Client: The target is a bacterial DNA-binding response regulator.

Target sequence: MLKKEMDGLEYQNLKINPLEQTVYYFGEEIPLTNREFQLLYLLLKYQGQVFSKRQIYEQITEDGERVDYHTVEITISRIRKKLEAYSGRTDFIITIRGRGYKFRK

Starting minibinder: QSPGLDLLVVVRDKNGNVVERIPASVKRDDPLDFVKLVHLLMKDARENGHSYKIFDGDKDPDTAEPILAFRPEDVLTKEEIIKAYKDYLNQ

Consultant: Every structure and binding outcome here is computed, not measured.

Client: The first step is p.Leu37Met, in the binder's first helix, where the leucine rests against target His70. What happens?

Consultant: Computed binding goes down, and the starting design remains the incumbent, the best so far. The variant cannot be placed reliably on the target. Methionine is also hydrophobic but more flexible, so leucine's branched shape may suit the histidine ring better.

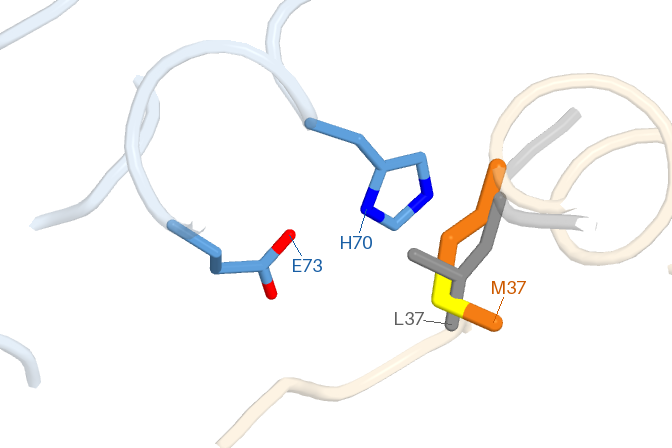
The p.Leu37Met site near target His70 and Glu73, with the old side chain gray, the new one orange and target residues blue. Here and below, any dashes link polar atoms that lie close in one sampled model; the text counts only contacts that most of the models share.

Client: What about p.Asp6Lys/p.Ala24Thr? Asp6, on the binder's first strand, forms a salt bridge with target Arg97, and Ala24, on its second, touches target Glu73.

Consultant: The pair comes out behind in the prediction, with no dependable binding geometry. Lysine could repel Arg97, or threonine could crowd Glu73, but their effects cannot be separated.

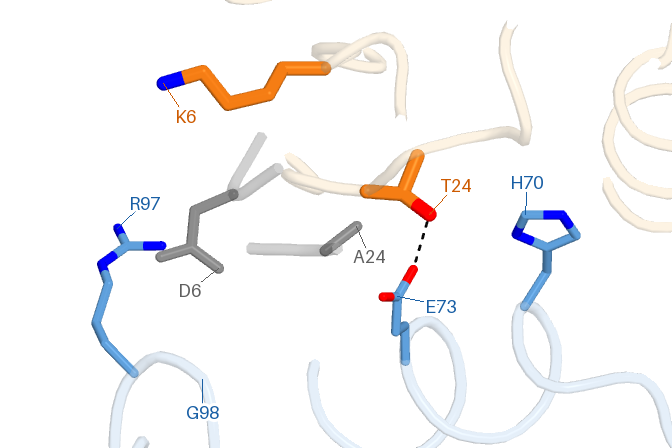
The p.Asp6Lys/p.Ala24Thr sites with target His70, Glu73, Arg97 and Gly98.

Client: And p.Ala24Leu alone, enlarging the side chain that meets target Glu73?

Consultant: Predicted affinity is about the same, so the incumbent stays. Leucine still touches Glu73, but binder Ser25 loses its hydrogen bonds to target Lys53, and binder Asp58 its salt bridge to target Arg97. Those losses may offset any benefit from the added surface.

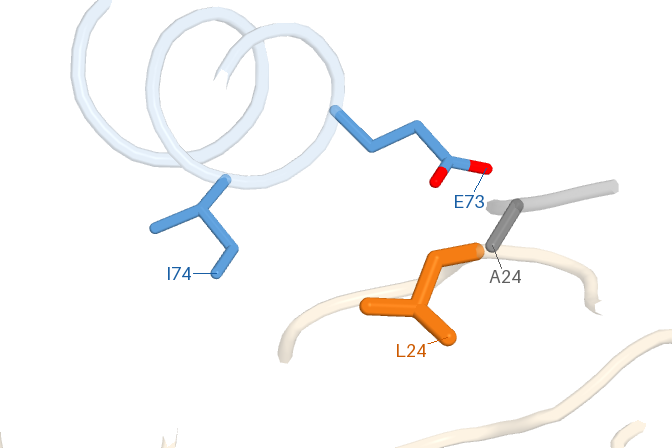
The p.Ala24Leu site beside target Glu73 and Ile74.

Client: Binder Val19, in the second strand, has a backbone hydrogen bond to target Lys81. What does p.Val19Tyr do?

Consultant: Computed binding hardly moves, and valine is retained. Tyrosine makes the same bond, though binder Ala24 loses contact with target Glu73. A main-chain interaction probably depends little on which side chain is attached.

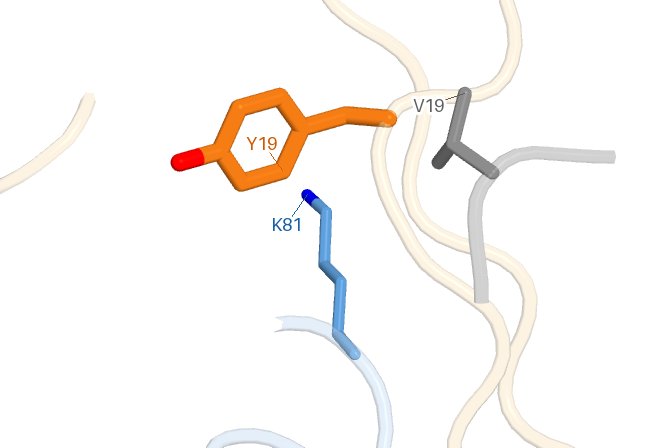
The p.Val19Tyr site with target Lys81.

Client: Next is p.Glu20Asp/p.Ser25Asn/p.Leu40Phe/p.Asp58Asn. In the binder's second strand, Glu20 bonds to target Ser77 and Arg78, and Ser25 to target Lys53 and Glu73. Its helical Leu40 lies against target Asp68, His70 and Ile74, and its loop residue Asp58 pairs with target Arg97.

Consultant: This variant is predicted to bind worse and is dropped. Its placement is uncertain, and no single mutation can be blamed. Aspartate shortens the reach at 20, asparagine removes the charge at 58, and the larger residues at 25 and 40 may fit poorly.

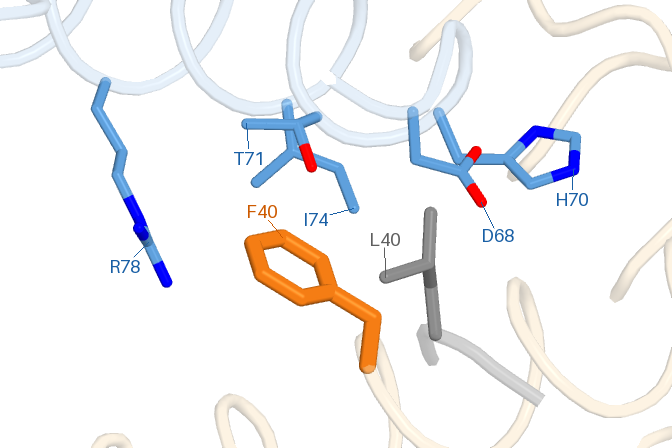
The p.Leu40Phe site among target Asp68, His70, Thr71, Ile74 and Arg78.

Client: How does p.Ile22Asn fare? That second-strand isoleucine sits against target Glu73 and Ser77.

Consultant: The predicted effect is negative, so isoleucine stays. No trustworthy arrangement of the complex emerges. A smaller, polar amide probably covers this part of the target helix less well and is costlier to remove from water.

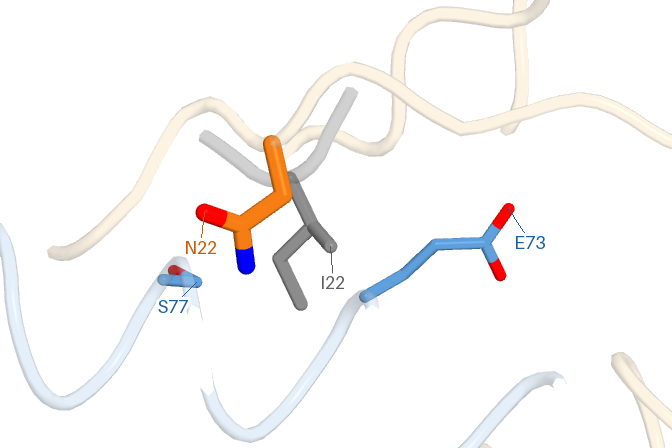
The p.Ile22Asn variant overlaid on the incumbent's pose, with target Glu73 and Ser77.

Client: What of p.Gly4Glu, in the binder's first strand, where glycine has no consistent contact with the target?

Consultant: Predicted affinity increases, and this becomes the incumbent. The glutamate only grazes target Gly98, so the contacts do not really explain the gain.

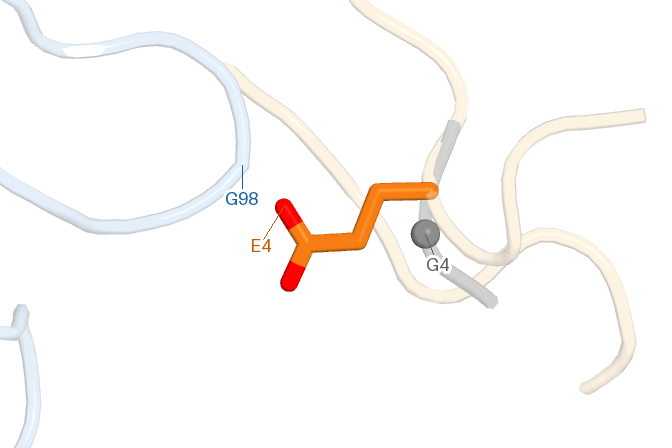
The p.Gly4Glu site near target Gly98.

Client: With binder Glu4 in place, what does p.Ala24Arg do at the alanine touching target Glu73?

Consultant: Computed binding goes down sharply, and the mutation is discarded. Although arginine could in principle pair with Glu73, there is no reliable bound structure. The site may be too cramped for such a long, charged side chain.

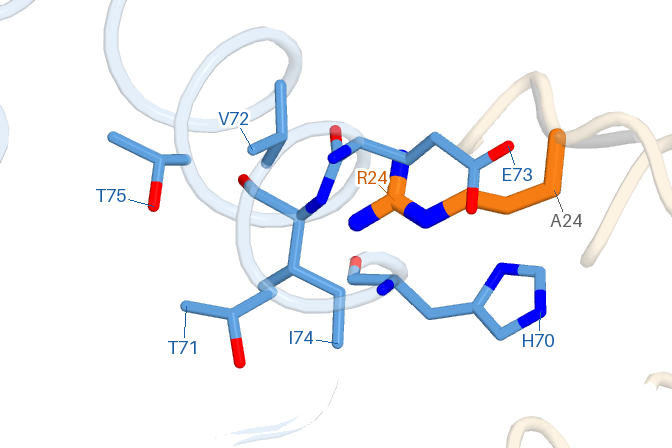
The p.Ala24Arg variant overlaid on the incumbent's pose, with target residues His70 through Thr75.

Client: Asp44, in the binder's first helix, forms a salt bridge with target Arg78. What follows from p.Asp44Glu?

Consultant: It comes out far ahead in the prediction and takes over as incumbent. The bridge persists, while binder Asp33 gains a hydrogen bond to target Tyr69 and binder Glu20 loses one to target Ser77. The extra methylene may let the charges meet while the helix settles more comfortably.

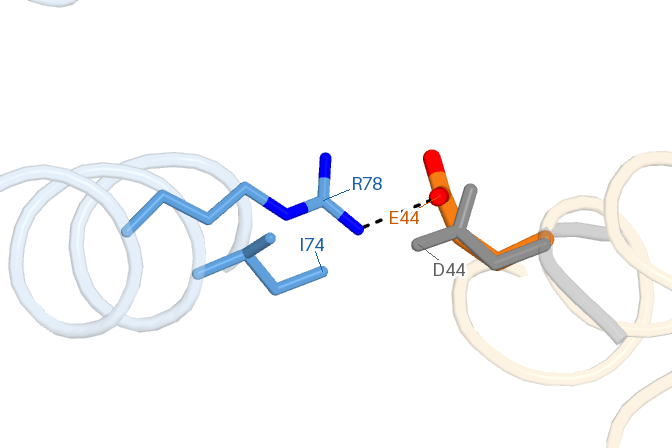
The p.Asp44Glu site with target Ile74 and Arg78.

Client: Then comes p.Pro23Glu/p.His39Asn. Binder Pro23, in the second strand, just brushes target Glu73, and binder His39, in the first helix, has no regular partner on the target.

Consultant: Computed binding goes up, and both mutations are carried forward. Glu23 makes a salt bridge with target Arg80 and a hydrogen bond with target Thr95, while Asn39 stays unengaged. Binder Glu20 regains its bond to target Ser77 and leans on target Arg78, though binder Leu40 loses contact with target Thr71. Glu23 is the likelier contributor, but this step does not isolate it.

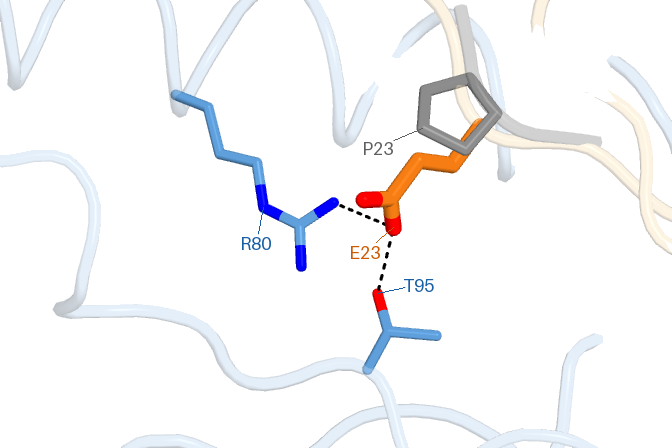
The p.Pro23Glu site with target Arg80 and Thr95.

Client: And p.Arg21Phe/p.Asp33Ser? Binder Arg21, in the second strand, has a backbone hydrogen bond to target Ser77. Binder Asp33, in the first helix, has both backbone and side-chain bonds to target His70.

Consultant: The variant is predicted to bind much worse, so neither is adopted. Both backbone bonds survive, but serine lacks the side-chain bond to His70. Losing that carboxylate is a plausible cause, although replacing arginine with an uncharged ring may also matter.

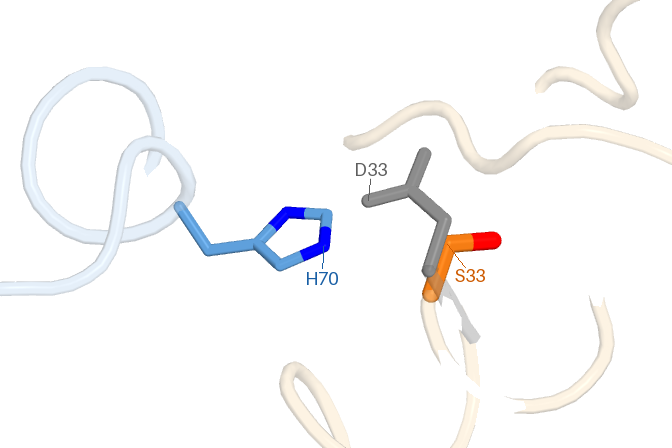
The p.Asp33Ser site beside target His70.

Client: What about p.Thr77Ser? This threonine lies in a binder loop and makes no lasting contact with the target.

Consultant: The predicted effect is neutral, and the incumbent stands. Serine finds no partner either, so the missing methyl group presumably matters little to the interface.

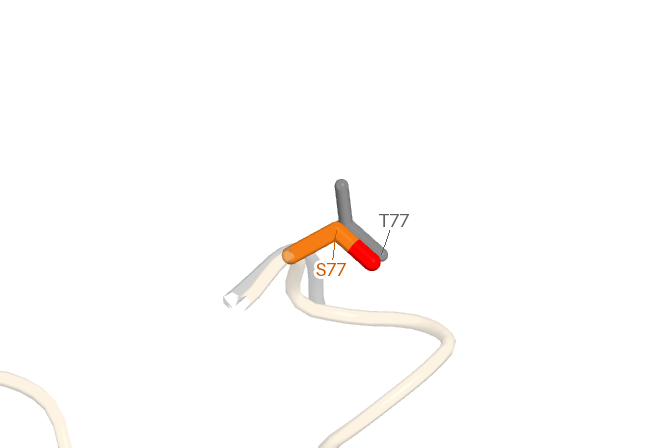
The p.Thr77Ser site, with no target residue close enough to be drawn.

Client: Back at binder Leu37, which rests on target His70, how does p.Leu37Asn do?

Consultant: Predicted affinity decreases steeply, and leucine is kept. The variant has no well-defined position on the target. Asparagine is branched but polar, and methionine is hydrophobic but unbranched, which suggests this site needs both leucine's shape and its nonpolar surface.

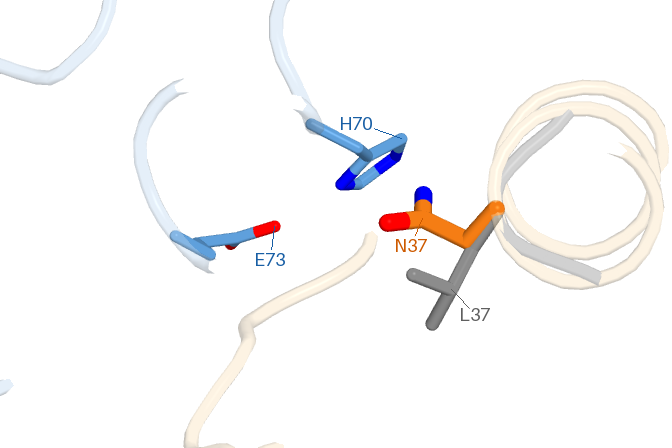
The p.Leu37Asn variant overlaid on the incumbent's pose, with target His70 and Glu73.

Client: What happens with p.Lys27Tyr/p.His50Tyr/p.Ser51Pro/p.Thr77Ser? Lys27 is in the binder's second strand, the others are in its loops, and none steadily touches the target.

Consultant: The predicted effect is positive, and all four enter the incumbent. Tyr27 lightly touches target Tyr69, while the others remain without partners. Binder Leu40 regains target Thr71, and binder Glu44 now lies against target Ile74. The helix may seat more closely, but the responsible mutation is unclear; p.Thr77Ser alone makes little predicted difference.

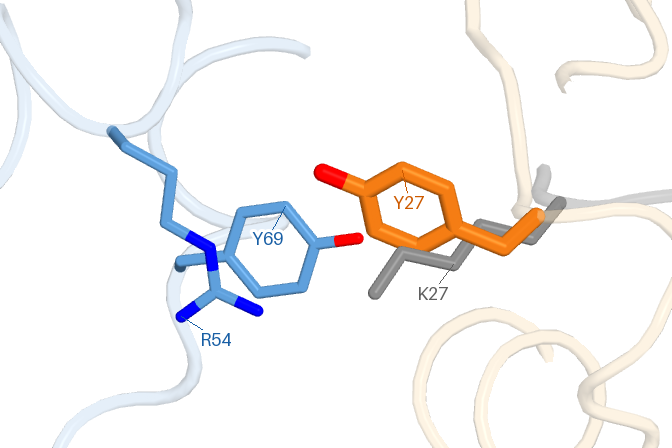
The p.Lys27Tyr site with target Arg54 and Tyr69.

Client: Consider p.Ile22Ala/p.Leu40Ile. Binder Ile22 now contacts target Glu73, Ile74 and Ser77, and binder Leu40 contacts target His70, Thr71 and Ile74.

Consultant: That pair comes out far behind in the prediction and is set aside. Ala22 scarcely reaches target Ser77, and Ile40 meets target Asp68 and His70. Both lose target Ile74, as does binder Glu44. Uncovering this hydrophobic residue probably hurts, though each mutation's share is unknown.

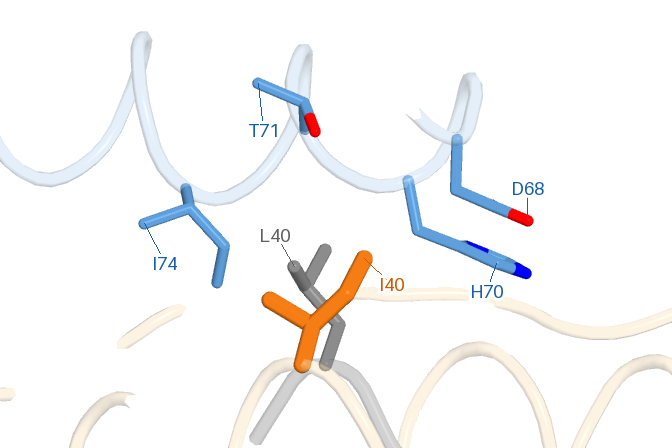
The p.Leu40Ile site among target Asp68, His70, Thr71 and Ile74.

Client: What does p.Ala24Leu do in the present incumbent, where the alanine still touches target Glu73?

Consultant: Computed binding goes down a long way, so alanine stays. Leucine keeps that contact, but its neighbours on the binder strand lose theirs: Glu20 its hydrogen bond to target Ser77, Ile22 its contact with target Glu73, and Glu23 its salt bridge to target Arg80. The bulk may displace the strand, which the starting design, with no Glu23 bridge to lose, seems better able to absorb.

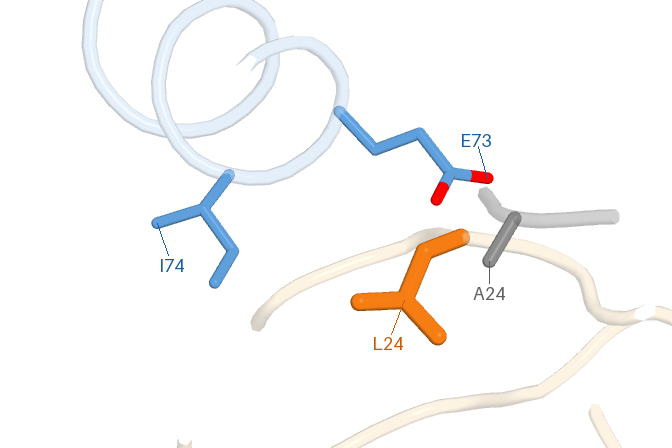
The p.Ala24Leu site with target Glu73 and Ile74.

Client: Which design is best overall?

Consultant: The one carrying p.Gly4Glu/p.Pro23Glu/p.Lys27Tyr/p.His39Asn/p.Asp44Glu/p.His50Tyr/p.Ser51Pro/p.Thr77Ser. It is predicted to bind far better than the start, and its interface is modelled with confidence.

Final sequence: QSPELDLLVVVRDKNGNVVERIEASVYRDDPLDFVKLVNLLMKEARENGYPYKIFDGDKDPDTAEPILAFRPEDVLSKEEIIKAYKDYLNQ

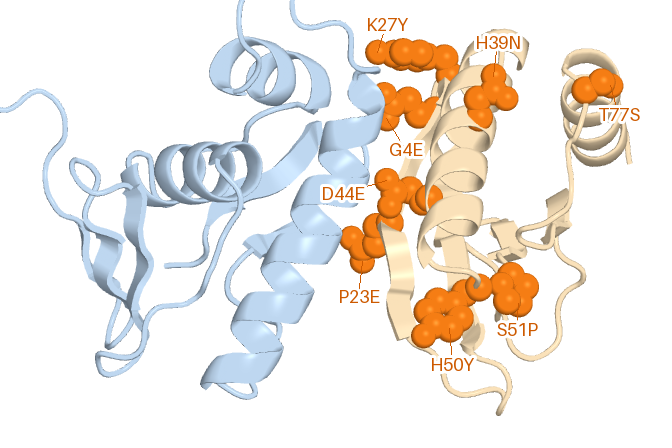
The whole final complex, with the target pale blue, the binder pale orange and side chains that differ from the start as orange spheres.

Client: So what does this target want from a binder?

Consultant: The predictions favor a hydrophobic centre bordered by acidic side chains. Binder Ile22, Leu37 and Leu40 cover the target helix around His70 and Ile74. Around them, binder Glu20 and Glu44 pair with target Arg78, binder Glu23 with target Arg80, and binder Asp6 and Asp58 with target Arg97. Length matters as well as charge, since glutamate at 44 gives the clearest predicted gain from a single mutation.

They also favor keeping binder Asp33 for hydrogen bonds to target Tyr69 and His70, and a second strand close enough for backbone bonds at binder positions 19, 21 and 25, with a small alanine at 24.

They argue against polar replacements at binder positions 22 and 37, even methionine at 37, and bulk at 24, where a residue tolerated in one design can be costly in another. Less certainly, because those mutations come in combinations, they discourage removing the binder's interface carboxylates, shrinking its Ile22 or reshaping its Leu40.